# Side-chain replacements in an antibody Fv designed against a bacterial nucleotidyltransferase

Target, a bacterial nucleotidyltransferase: MHPLIETHRDELKALALRFRVRSIKVFGSMARDDGDESSDVDLLVEAEPGTSGFVLGEMQMEAQDLLGRPVDLVTPAALHPLVRARVLDEARSL

Starting Fv, heavy and light variable domains: VH: QVQLQQSGPRLVRPSQTLSLTCAISGDSSSTRYFFVSWIRQSPSRGLEWLGRTILFSRWTNDYAVSVKSRITVNPDTSRNQFTLQLNSVTPEDTALYYCARDELLVFGPPIWGQGTLVTVSS VL: QSALTQPASVSGSPGQSITISCTGTSSDVEGYDYVSWYQQHPDKAPKVLLYEVSKRPSGVSSRFSGSKSGNTASLTISGLQAEDQADYHCSSLSPSKEQVFGGGTKLTVL

Predicted complex (target, then binder):
């Protein structure tokens, strides 16, 4: 896990609780610890059924403000079938 | 906005290799997680998917069973281009050829190139 | 031979609604929510009308709507207009993750 994520772990968990998501995980370069100063942060969230895209968009913007990096925030259902298994296997819990 | 520009010869002789290029330009909602597909259209077979090149950490390819023995798709990341090669062509490979780009992590419609009509004849 | 079955033709009068079906033979539609619909006028490239079953790209009229039930997807065109006369193709992702297409449906506006 990249140091940026470790530094902000508790803040990201608090963000997840405020937005009432069931889980928040990191995938991509930050999960593999091969990201750099400019790497995007990829977050996988398991939201309650019926959670609006507006709510997830607000969470994404707050995560970007918190981390100082572009953030991609996605749900398992939004993952393209071509990569879903790989993302789910790679993702690491906060 | 992402745009796809296709190029390549429009006439190919039987038994030769058909080679087409798809160049990607413009802004993208994701530059790290996408795939490019090749699709062709002919009166006899309609729309037919040929294969795709996937960027997800590394490049991988999937090819349709019908052309798997003859097809190669090559990414050129230094030029943001993708090349289709179809070997040992016959007149039945005459078709309009399209490339299309899809995002892997963000919802959105596929973006299609303009199409290239390729004729295979003596 | 198309992996997805569409009616060869459908017709309707201006102002009516019509529905075009797209049915797979091996969970080609049911497996994923990745059905797309394309409109194609003569001598033109296909245009994306719908993706991911029911989502409309920017600039596509709300007269076009999509749905899915089991292994059958449907395109509905409401308020039929003369310019809707075209070929319509469906596409989906097979269980083996190949993109598959329907044979197309010719819509005639009477």

The site centred on the target loop H80, P81, L82 and V83, with F27 and the helical residues A78, R86 and V87 also in contact. Mostly aromatic and aliphatic binder side chains covered this surface, while heavy R32 and Y33 faced an acidic patch formed by target D40, D42 and D72.

Binder residues are labelled heavy or light and numbered sequentially along each chain. All structures were modelled, so every effect on binding is a prediction rather than a measurement. Each trial was compared with the baseline, the best design up to that point.

## The heavy-chain loops

In trial 1, heavy Y33->H with heavy R52->K gave essentially unaltered computed binding. H33 lost the tyrosine's hydrogen bond to target D42 and only grazed the acidic patch, and heavy R32 lost its salt bridge to D40. K52 kept a positive charge and lay against target L82, as arginine had. The baseline was retained.

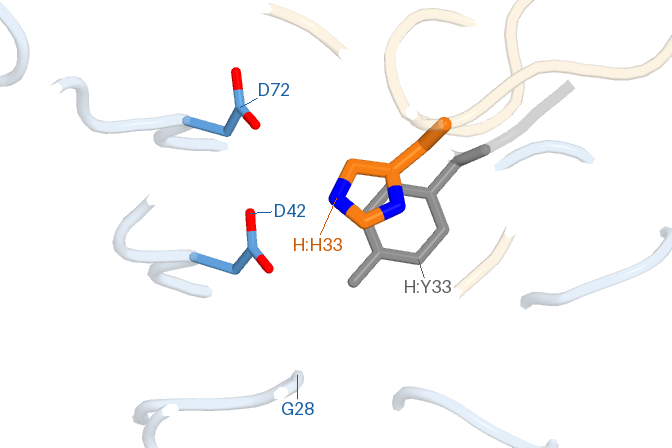
Heavy Y33->H near target G28, D42 and D72, with the old side chain in gray, the new one in orange and target residues in blue. Throughout, dashed lines are the polar contacts of just the one model drawn; the text follows the consensus of the predictions, so the two can differ.

In trial 2, introducing heavy L104->I and heavy L105->W decreased predicted affinity. L104 had contacted target H80, L82 and V83 and made a backbone hydrogen bond with H80, while L105 had touched target F27. The variant could not be placed reliably. Branching near the backbone or the bulk of tryptophan may have spoiled the fit, but the two were not separated.

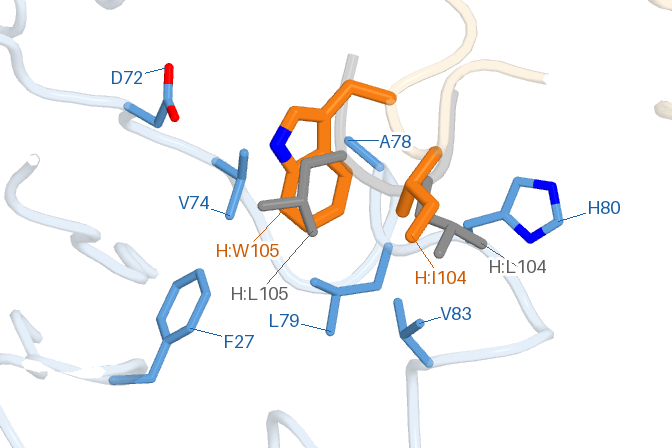
Heavy L104->I and L105->W among target F27, V74, L79, H80 and V83.

After heavy R52->M in trial 3, the binder was predicted to bind more loosely. Arginine had rested against target L82, and the variant had no dependable binding pose. Methionine would ordinarily suit a leucine neighbour, so that contact did not explain the loss. Arginine's charged end may have helped organize the surrounding binder loops.

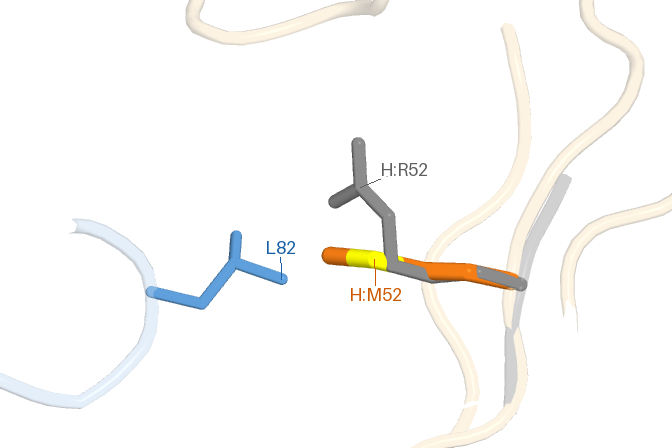
Heavy R52->M beside target L82, with the variant laid onto the baseline pose.

In trial 4, heavy L105->Q with heavy F107->Y was judged a loss for predicted binding. The original side chains had met target F27 and A78, respectively, and the variant's position was uncertain. Both replacements added polarity at nonpolar contacts, glutamine more drastically, but neither was tested alone.

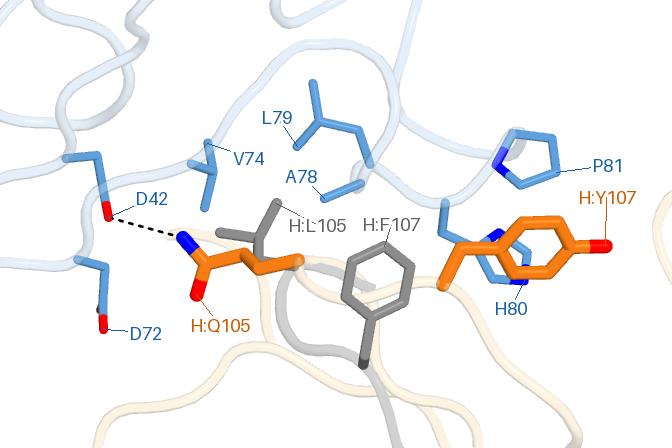
Heavy L105->Q and F107->Y near target V74, A78, L79, H80 and P81.

In trial 5, tighter binding was computed for heavy V106->G. Valine had made no steady contact, whereas glycine formed a backbone-to-backbone hydrogen bond with target A78. Light Y34 also gained a hydrogen bond to target H80. Removing the branched side chain probably let CDR-H3 bend or approach closely enough to pair with the target backbone. This variant became the baseline.

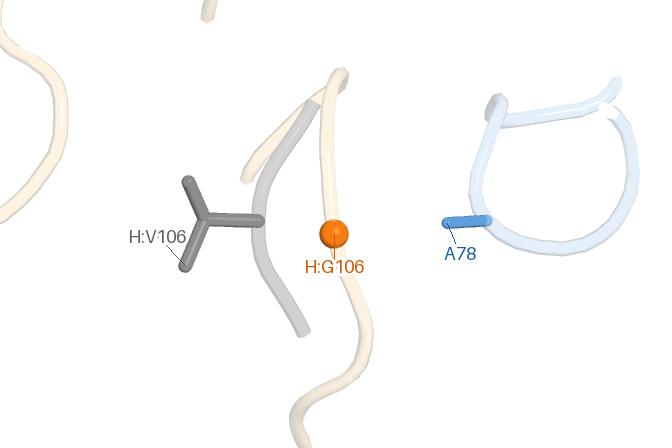
Heavy V106->G beside target A78.

In trial 6, introducing heavy S57->F and heavy F107->Y left predicted affinity about the same. Serine had only brushed target R32, while F57 covered target F27, G28 and R32. Y107 stayed against target A78 and added a hydrogen bond to the A77 backbone. However, heavy Y33 lost its hold on target D42, which may have offset these additions. Neither replacement was kept.

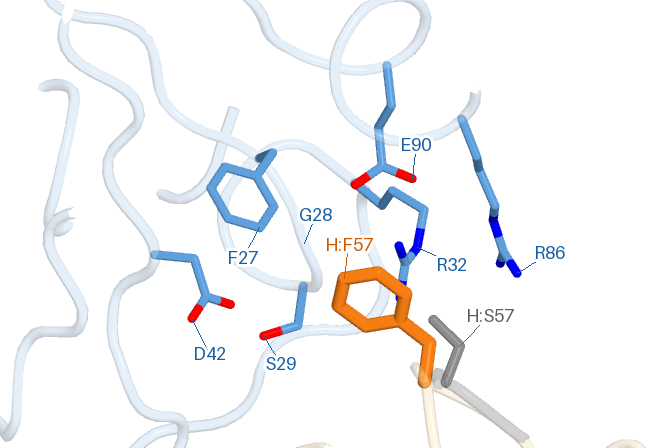
Heavy S57->F near target F27, G28, R32 and D42.

After heavy R52->H and heavy F56->L in trial 7, looser binding was expected. Position 52 moved from target L82 to V83. L56 kept the phenylalanine's contacts with target R86 and V87 and reached target E90 and R32, but left V83. The whole pose shifted, and heavy L104 no longer lay against target H80, L82 and V83. The new contacts apparently did not repay this loss of central packing.

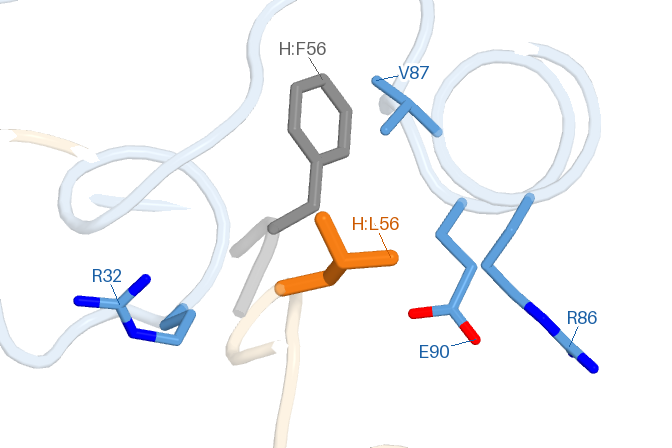
Heavy F56->L near target R32, R86, V87 and E90, with the old binder laid onto the new pose.

## The acidic patch and the surface around target H80

In trial 8, heavy R32->N with light L93->Y was roughly neutral for predicted binding. Salt bridges to target D40 and D42 gave way to a hydrogen bond with D40, and light position 93 moved from target P81 to H80 and L82. Light D33 gained a salt bridge to target R84, while light Y34 lost its hydrogen bond to H80. Gains and losses may have cancelled, and the baseline stood.

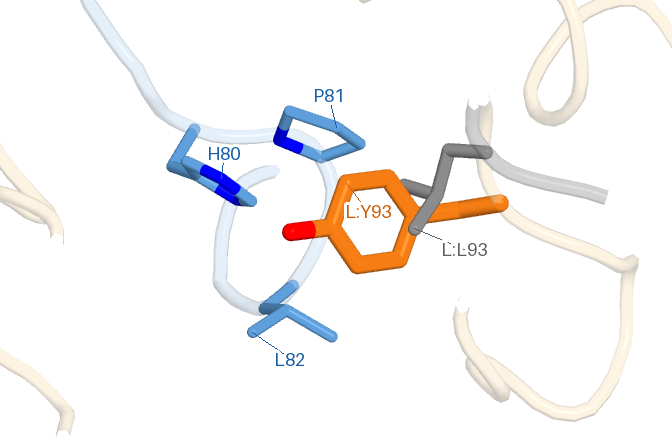
Light L93->Y beside target H80, P81 and L82.

In trial 9, nearly unaltered binding was computed for light Y34->S. Tyrosine had lain against target H80 and P81 and hydrogen-bonded to H80, whereas serine made no lasting contact. These interactions therefore seemed to contribute little on balance. The replacement was not carried forward.

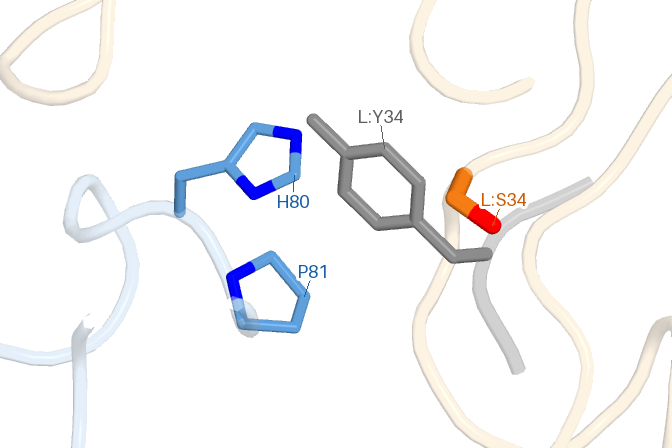
Light Y34->S beside target H80 and P81.

In trial 10, introducing heavy F35->Y and heavy S57->T lowered predicted affinity. Y35 kept the ring's contacts with target H80 and L82 and gained a hydrogen bond to H80, while light Y34 lost its own. T57 sat more closely against target R32 than serine had. The contacts did not readily explain the decline, although burying a hydroxyl can cost more than its hydrogen bond returns.

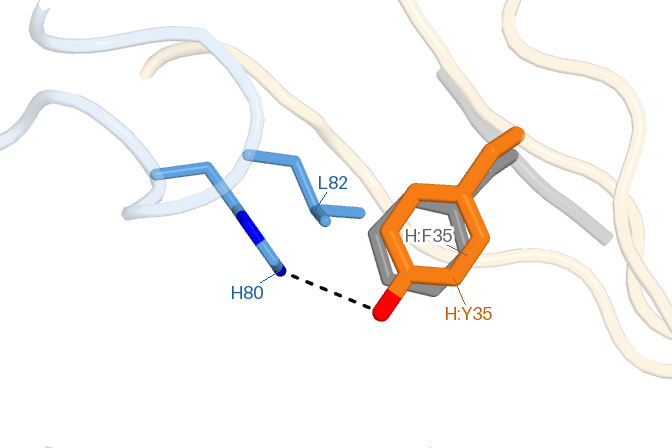
Heavy F35->Y beside target H80 and L82.

After heavy R32->H and heavy R52->M in trial 11, the binder was predicted to bind far more loosely. The arginines had supplied salt bridges to target D40 and D42 and contact with L82, respectively, and no reliable pose emerged without them. M52 had already been unfavourable alone. The shorter, mostly neutral histidine may have added to the damage at the acidic patch.

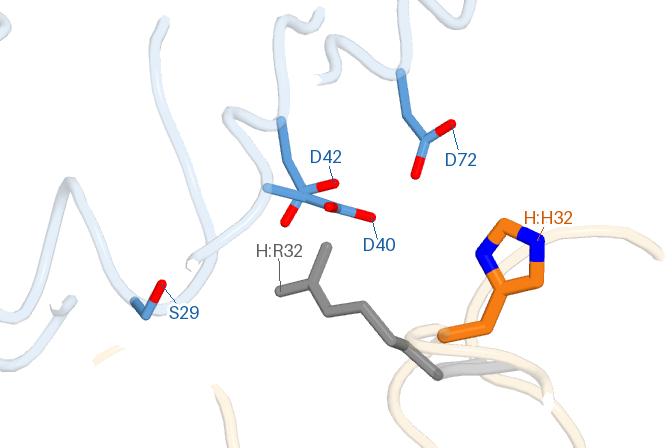
Heavy R32->H near target S29, D40, D42 and D72.

## CDR-H2 and the helix bearing target R86

In trial 12, heavy I54->Y with heavy F56->Y represented a gain for predicted binding. Isoleucine had scarcely reached target L82, whereas Y54 settled against it. Y56 preserved the ring's contacts with target V83, R86 and V87, and added a hydrogen bond to E90 and a backbone hydrogen bond with R86. Elsewhere, light K97 gained contact with target P81 and light Y34 lost its hydrogen bond to H80. Fuller packing and a hydroxyl paired with a carboxylate could both have helped. The two tyrosines entered the baseline together.

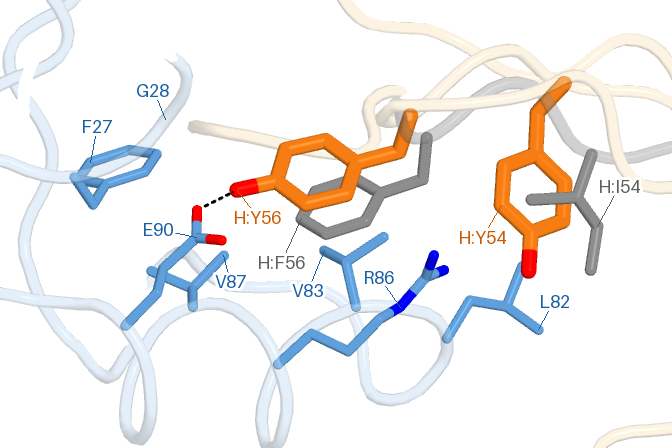
Heavy I54->Y and F56->Y near target L82, V83, R86, V87 and E90.

In trial 13, much weaker binding was computed for heavy Y56->I with heavy G106->R. The variant had no trustworthy placement. Isoleucine lacked both the ring that had covered target V83, R86 and V87 and the hydroxyl suited to E90. Arginine put a long side chain where glycine had approached the target A78 backbone. Either change could have been responsible.

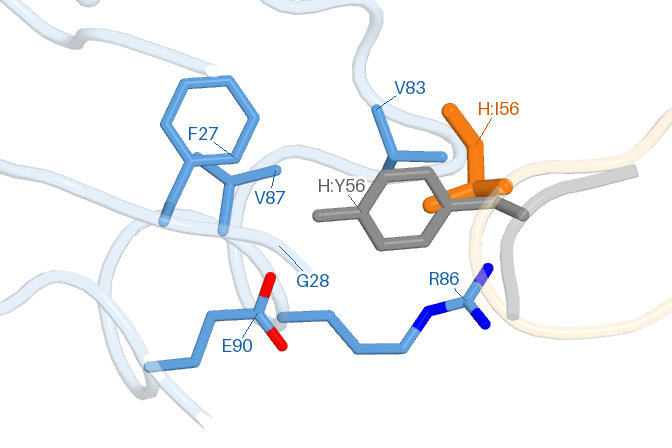
Heavy Y56->I near target V83, R86, V87 and E90, with the variant laid onto the baseline pose.

## CDR-H3 and the neighbouring nonpolar surface

In trial 14, introducing heavy L105->I and light Y34->I increased predicted affinity. Leucine had touched only target F27, whereas I105 also reached V74 and L79. Light I34 kept contact with target P81 but not H80. Heavy T31 came against target D72, and heavy L104 lost its packing with H80. Isoleucine's shape plausibly fitted the hydrophobic patch better, although the light-chain change could also have contributed. Both replacements joined the baseline.

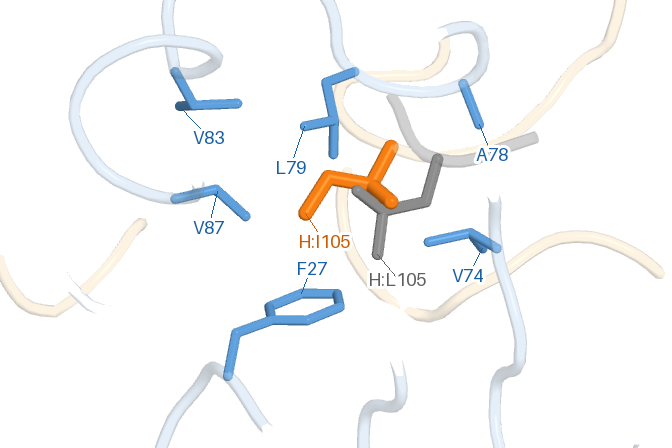
Heavy L105->I among target F27, V74, L79 and V83.

After heavy F107->H in trial 15, the binder was expected to bind much as before. Histidine lay against target A77 and A78 just as phenylalanine had, suggesting that a smaller, more polar ring sufficed here. Heavy T31 lost its contact with target D72. The baseline kept F107.

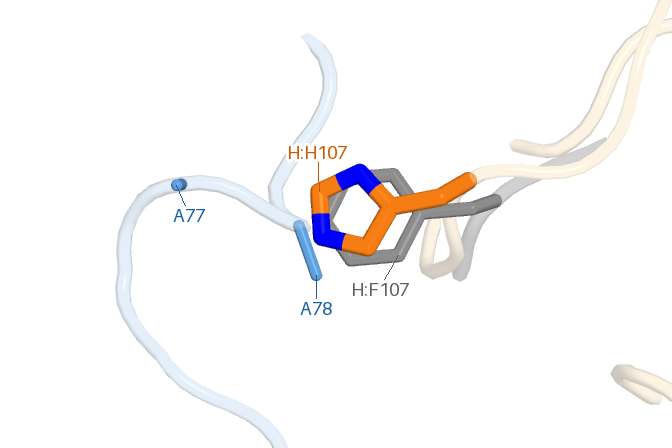
Heavy F107->H beside target A77 and A78.

In trial 16, heavy R52->I with heavy F107->Y amounted to a large loss for predicted binding. R52 had contacted target L82, and F107 target A77 and A78, but the variant could not be positioned with confidence. Because Y107 had been tolerated in trial 6, isoleucine at position 52 was the likelier cause, though it was not isolated.

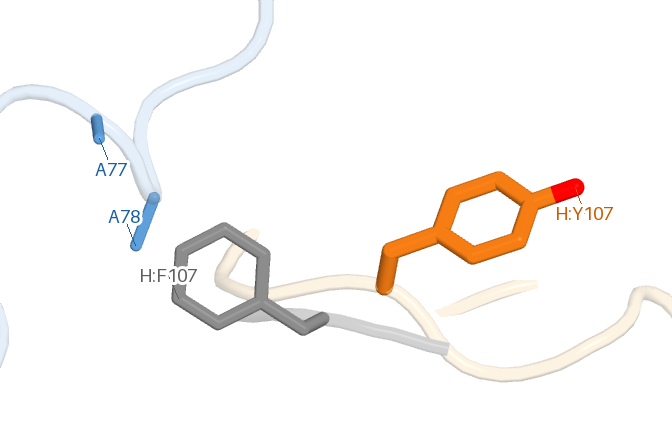
Heavy F107->Y beside target A77 and A78, with the variant laid onto the baseline pose.

In trial 17, far weaker binding was computed for heavy R52->I with heavy L104->N. No dependable pose was obtained. Besides removing the arginine next to target L82, the pair put a polar amide where leucine had covered target L82 and V83. Asparagine was probably a poor match for that surface, but its effect could not be separated from that of I52.

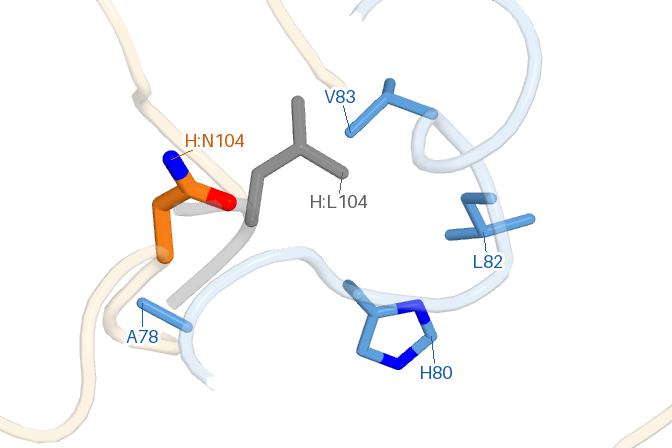
Heavy L104->N near target A78, H80, L82 and V83, with the variant laid onto the baseline pose.

## The whole interface

The best design was that of trial 14, carrying heavy I54->Y, F56->Y, L105->I and V106->G, and light Y34->I. Its predicted binding was far better than that of the starting Fv, and its interface was modelled with confidence.

Final Fv: VH: QVQLQQSGPRLVRPSQTLSLTCAISGDSSSTRYFFVSWIRQSPSRGLEWLGRTYLYSRWTNDYAVSVKSRITVNPDTSRNQFTLQLNSVTPEDTALYYCARDELIGFGPPIWGQGTLVTVSS VL: QSALTQPASVSGSPGQSITISCTGTSSDVEGYDIVSWYQQHPDKAPKVLLYEVSKRPSGVSSRFSGSKSGNTASLTISGLQAEDQADYHCSSLSPSKEQVFGGGTKLTVL

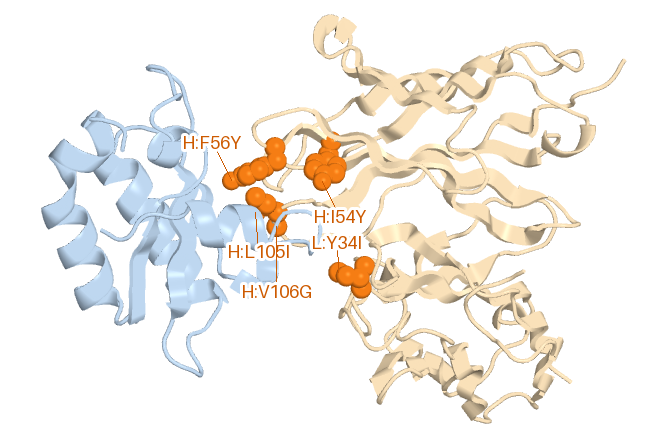
The final complex, with the target in pale blue, the binder in pale orange and side chains that differ from the start as orange spheres.

The predictions favoured a binder with a nonpolar centre: heavy F35 against target H80 and L82, heavy L104 against L82 and V83, and heavy I105 against F27, V74 and L79. Backbone hydrogen bonds tied CDR-H3 to target H80 and A78, and glycine at heavy 106 was the only gain traced to a single replacement. Tyrosines at heavy 54 and 56 were favoured as a pair, combining ring packing with hydrogen bonds to target R86 and E90 in the final model.

Heavy 52 appeared to need a long, positively charged side chain, since only the lysine variant held level with arginine. Heavy R32 complemented the acidic patch, although asparagine was tolerated in one pairing. There was more latitude at light 34, which accepted serine or isoleucine, and at heavy 107, which accepted other rings.

The predictions disfavoured uncharged residues at heavy 52. On the less direct evidence of paired replacements, they also argued against polar side chains at heavy 104 and 105, bulk at heavy 105 and 106, a hydroxyl on heavy F35 and loss of the ring at heavy 56. Added contacts did not by themselves ensure tighter predicted binding.